Scientist: What surface does this minibinder cover on its target, a lipocalin-like protein from Enterovirga?

The target sequence is: MANHDLADHDLTGIWQGLYSYEGIGPHVGFTATLLETGGALYGMTHEREPWAGSSDLEASLSGLRSGQAVVFTKAYSVQDEAHPPIAYDGTVSADGTEIEGTWMLSTLHRETMSGRFLMSRPERRAVERERALAERR

The 70-residue starting binder is: SEEAVKEIEEGIAKLKELLKKADDEDKSDIYFLLNYAYALKEHVKESGKPPEKQVEKFKRFLNKIKEAVS

Colleague: It covers several strands and the loops around them, mainly with its second and third helices. The target offers aromatic and nonpolar side chains there, including Y21, I24, W51 and M113, along with acidic ones such as D80, E81 and E111. Every structure and outcome we discuss comes from computation, not from measurement.

Scientist: What happens with Y31→K + Y38→H, both in the binder's second helix?

Colleague: This variant is predicted to bind more tightly, so it becomes the incumbent, the design that further swaps build on and are compared with. Y31 lies against target W51 and V78, whereas the lysine keeps W51 and forms a salt bridge with target D80. At position 38, histidine retains target P50 but loses W51. Binder N35 also gains a hydrogen bond to W51, and binder D24 loses contact with target E81. The new charge pairing may help, but neither swap can be credited alone.

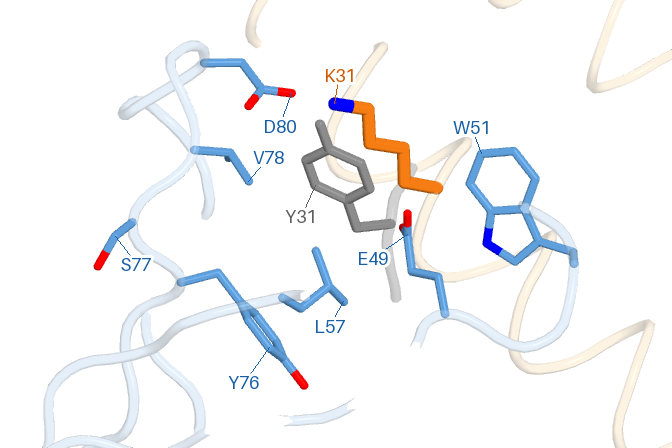
Y31→K beside target W51, V78 and D80, with the old side chain gray, the new one orange and target residues blue. Only one of the repeated predictions is pictured each time, with dashes for its possible hydrogen bonds; the text counts only contacts that most of the models share.

Scientist: How about E25→D + Q54→D?

Colleague: The pair is predicted to bind far more weakly. In the second helix, E25 rests against target A82 and L108, while aspartate instead sits near the like charge of target D80. In the third, D54 only grazes target G23 and I24, which glutamine covers. Hydrogen bonds to target L108 and H109 also disappear. Repulsion and shorter reach could both contribute, outweighing new contacts with target Y21 and I86.

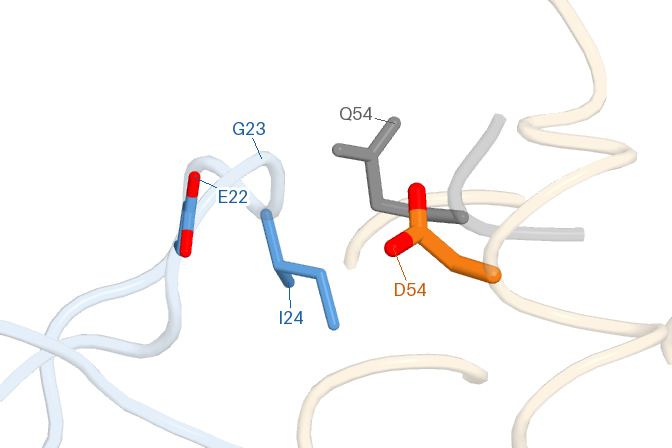
Q54→D beside target E22, G23 and I24.

Scientist: And E46→A, in the second helix?

Colleague: Predicted binding is about the same, so the incumbent stays. The glutamate merely brushes target P26 and alanine has no lasting contact, which suggests there is little to lose here.

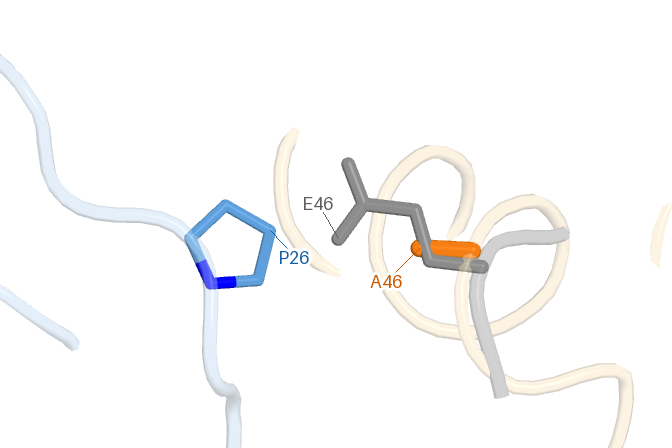
E46→A near target P26.

Scientist: What does H43→F do, a turn away?

Colleague: It is predicted to impair binding. Histidine lies against target I24 and P26 and hydrogen-bonds to the backbone of G25 between them. Phenylalanine covers the same loop, but its ring cannot make that bond, which is the likely cost.

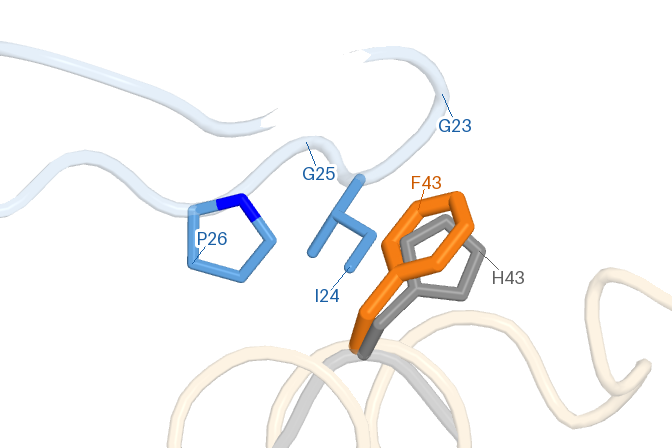
H43→F beside target I24, G25 and P26.

Scientist: What about A68→L, in the third helix?

Colleague: That variant is predicted to bind worse. Leucine reaches target H109, which alanine scarcely meets, but binder D26 loses its hydrogen bond to H109, and binder D29 loses its hold on target L108 and H109. The added bulk may disturb a more useful polar arrangement.

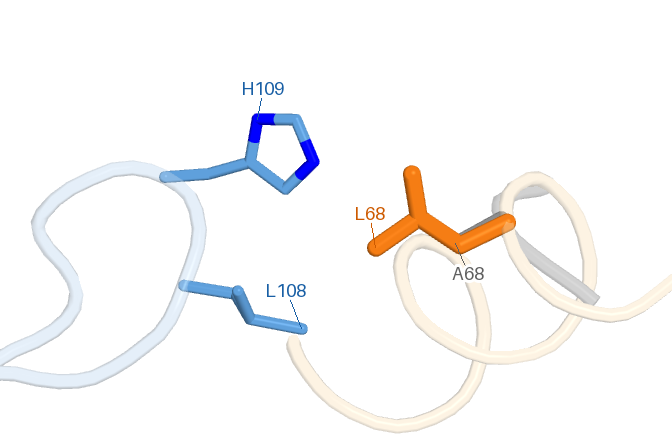
A68→L beside target L108 and H109.

Scientist: How does E42→Y + Q54→E fare?

Colleague: It is predicted to bind more weakly. Position 42, in the second helix, still meets target P26, and position 54 still meets target G23 and I24. The contacts don't explain the decline or show which swap causes it.

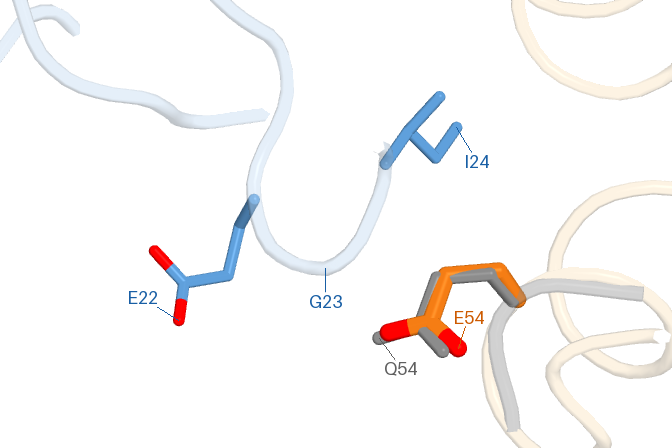
Q54→E beside target E22, G23 and I24.

Scientist: And P51→F, in the loop between the second and third helices?

Colleague: This swap is predicted to impair binding severely. Proline makes only glancing contact with target G23, and the phenylalanine cannot be placed reliably, so contacts offer no explanation. Proline's restricted backbone may help set the turn between the helices.

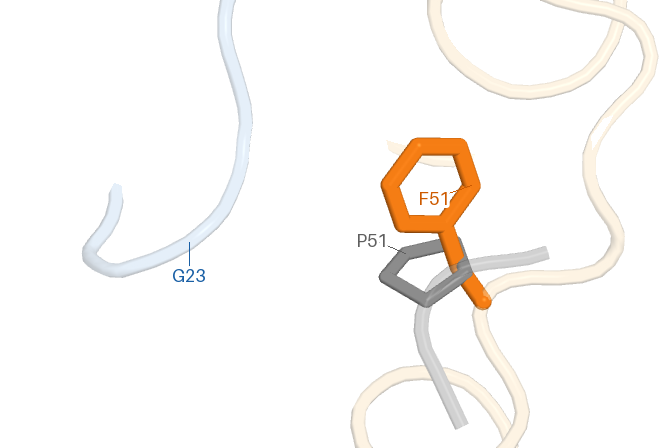
P51→F near target G23.

Scientist: What happens with Q54→R alone?

Colleague: It is predicted to bind far worse. Arginine keeps the contacts with target G23 and I24 and even hydrogen-bonds to the backbone of target E22, so the loss is not evident from its partners. Every variant with a charge here, positive or negative, falls behind. That suggests neutral glutamine suits the site, although both acidic swaps come with a second change.

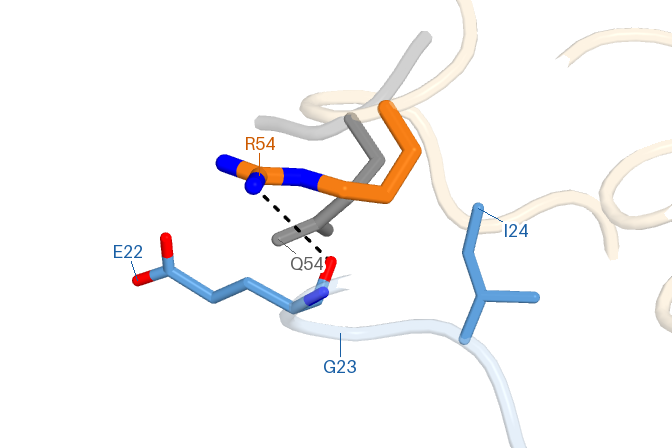
Q54→R beside target E22, G23 and I24.

Scientist: Back in the second helix, what about L40→Y?

Colleague: The tyrosine variant is predicted to bind more weakly. Leucine nestles against target I24, while tyrosine hardly engages it despite being larger. A branched aliphatic side chain probably fits this spot better than a long, flat ring.

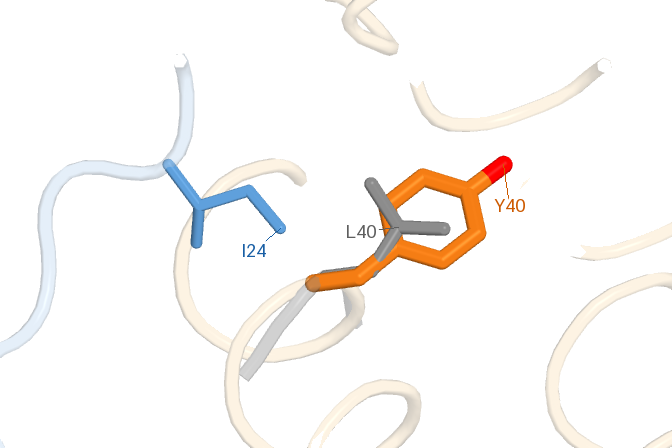
L40→Y beside target I24.

Scientist: And H43→A?

Colleague: Alanine is predicted to impair binding. It keeps target P26 but loses I24 and the hydrogen bond to G25, and binder R60 no longer lies against target E111. Both alanine and phenylalanine lack the bond to the target backbone, which supports the idea that histidine's polarity matters.

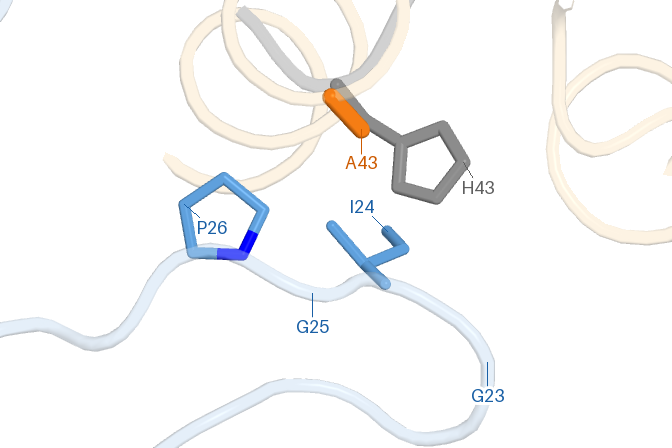
H43→A beside target I24, G25 and P26.

Scientist: What does R60→K do in the third helix?

Colleague: It is predicted to bind about equally well, and the incumbent keeps arginine. Either side chain lies along target E111 and forms a salt bridge with it, so the positive charge seems to matter more than the group carrying it.

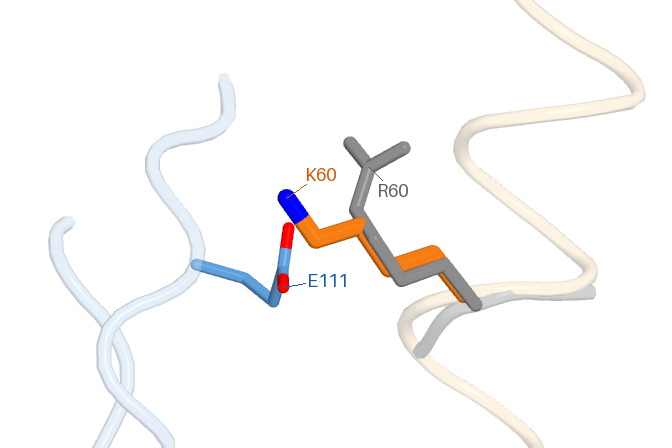
R60→K beside target E111.

Scientist: How about K27→R + D29→N, in the second helix?

Colleague: Together they are predicted to impair binding. K27 only skims target D80, and arginine finds no stable partner. D29 sits against target L108 and H109 and hydrogen-bonds to the L108 backbone, whereas asparagine just grazes target T107. Binder D26 also loses its bond to H109. Loosening that loop is a plausible cause, though the two swaps are not separated.

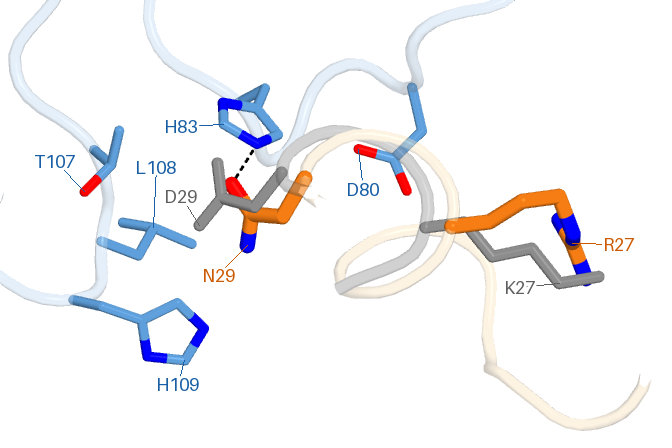
K27→R + D29→N near target D80, T107, L108 and H109.

Scientist: And Y36→I, midway along that helix?

Colleague: It is predicted to bind worse. Tyrosine spans target Y21, I24 and M113, while isoleucine keeps Y21 and M113 but misses I24. Binder R60 also loses its close fit against target E111. The ring's reach appears to provide something that a shorter nonpolar side chain cannot.

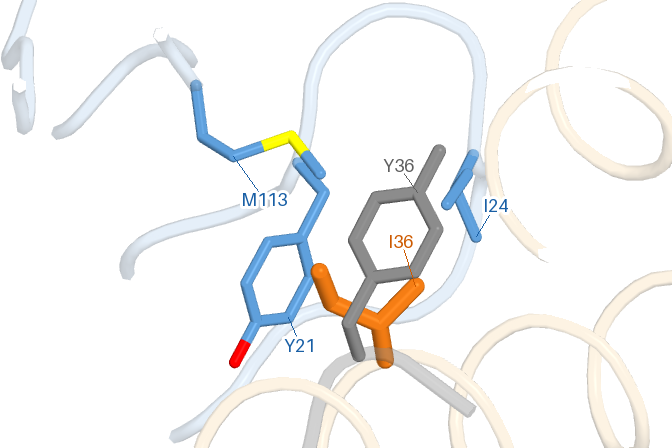
Y36→I among target Y21, I24 and M113.

Scientist: What happens with D24→K, early in the same helix?

Colleague: This variant is predicted to bind better and becomes the incumbent, retaining K31 and H38. Aspartate makes little contact with target D80. Lysine settles against target D80 and E81, and its backbone hydrogen-bonds to that of target A82. Replacing a negative charge with a positive one probably lets the helix approach this acidic loop.

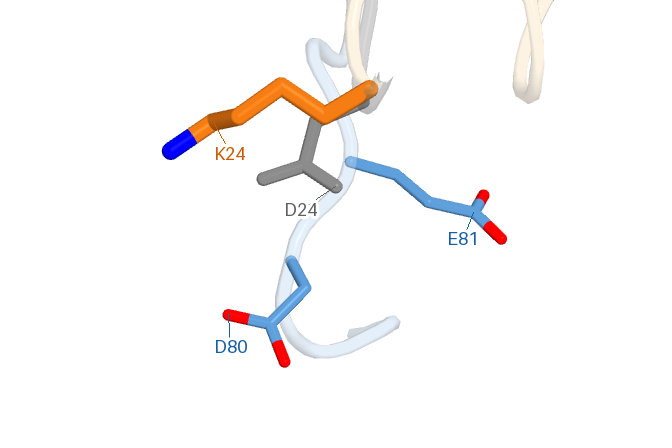
D24→K beside target D80 and E81.

Scientist: What about changing position 31 again, with K31→M?

Colleague: Methionine is predicted to improve binding, and it is carried forward. In the design it replaces, K31 lies against target W51 and E81, with its salt bridge now going to E81. Methionine instead contacts target Y76 and V78. Binder S28 gains a hydrogen bond to the target D80 backbone and binder D29 gains one to target H83, although binder E25 comes near the like charge of D80. The nonpolar fit and the neighboring bonds seem to be worth more than the salt bridge.

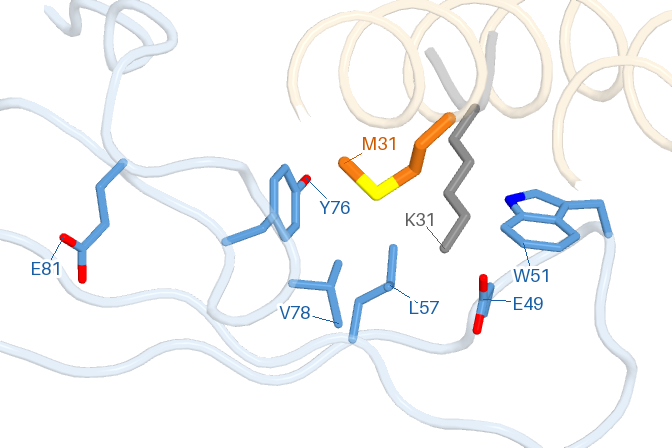
K31→M among target W51, Y76, V78 and E81.

Scientist: How does N35→S + E67→K fare?

Colleague: Predicted binding is essentially unchanged, so neither is kept. In the second helix, N35 touches target P50 and hydrogen-bonds to W51, while serine bonds to target Y21 instead. Position 67, in the third helix, has no steady partner either way. Elsewhere, binder K16 and F32 pick up target W51 and I86 respectively, and binder D29 fits less closely against target L108. The gains and losses may cancel.

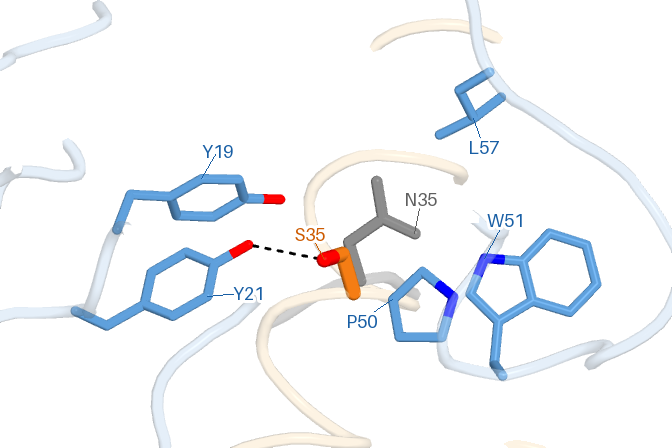
N35→S among target Y21, P50 and W51.

Scientist: And F32→Y + A68→I?

Colleague: This variant is predicted to bind about as tightly as the incumbent, which stays. F32, in the second helix, already sits among target Y76, Q79, H83, L105 and M113. Tyrosine keeps these, adding target I86 and a hydrogen bond to Q79, while isoleucine makes fuller contact with target H109 than alanine does. Binder E25 is no longer close to target D80, but binder S28 loses its bond there and binder D29 eases off target L108. The added contacts bring no clear net gain.

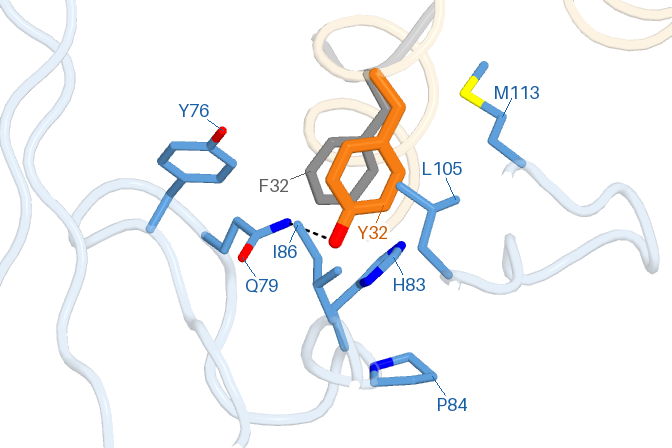
F32→Y among target Y76, Q79, H83, I86, L105 and M113.

Scientist: Which design comes out best overall?

Colleague: The one carrying D24→K + Y31→M + Y38→H relative to the start. It is predicted to bind far more tightly than the starting binder, and its interface is modelled with confidence.

Its sequence is: SEEAVKEIEEGIAKLKELLKKADKEDKSDIMFLLNYAHALKEHVKESGKPPEKQVEKFKRFLNKIKEAVS

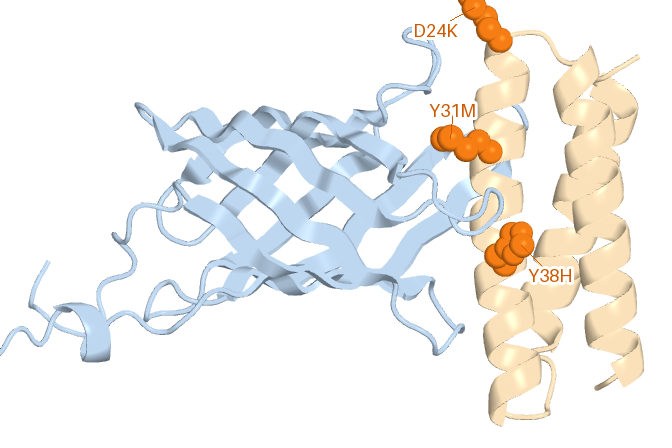
The whole final complex, with the target pale blue, the binder pale orange and the side chains of D24→K + Y31→M + Y38→H as orange spheres.

Scientist: So what does this target want from a binder?

Colleague: The predictions favor a nonpolar center on the second helix. That means methionine at 31 against target Y76 and V78, an aromatic ring at 32, tyrosine at 36 spanning target Y21, I24 and M113, and leucine at 40 against I24. Binder L34, N35 and H38 flank target W51, though the histidine's own contribution is never isolated.

Around that center, they favor matched polar groups: lysine at 24 by the target's acidic D80 loop, histidine at 43 bonding to the target G25 backbone, and neutral glutamine at 54. Binder D26 and D29 hold the target's L108 and H109 loop, with binder F61 alongside. Positive side chains at 60 and 64 pair with target E111, and either arginine or lysine serves at 60.

The predictions argue against a charge at 54, phenylalanine in place of the loop proline at 51, tyrosine at 40, isoleucine at 36, and swaps that give up the hydrogen bonds of binder D26, D29 or H43, even in exchange for more nonpolar contact.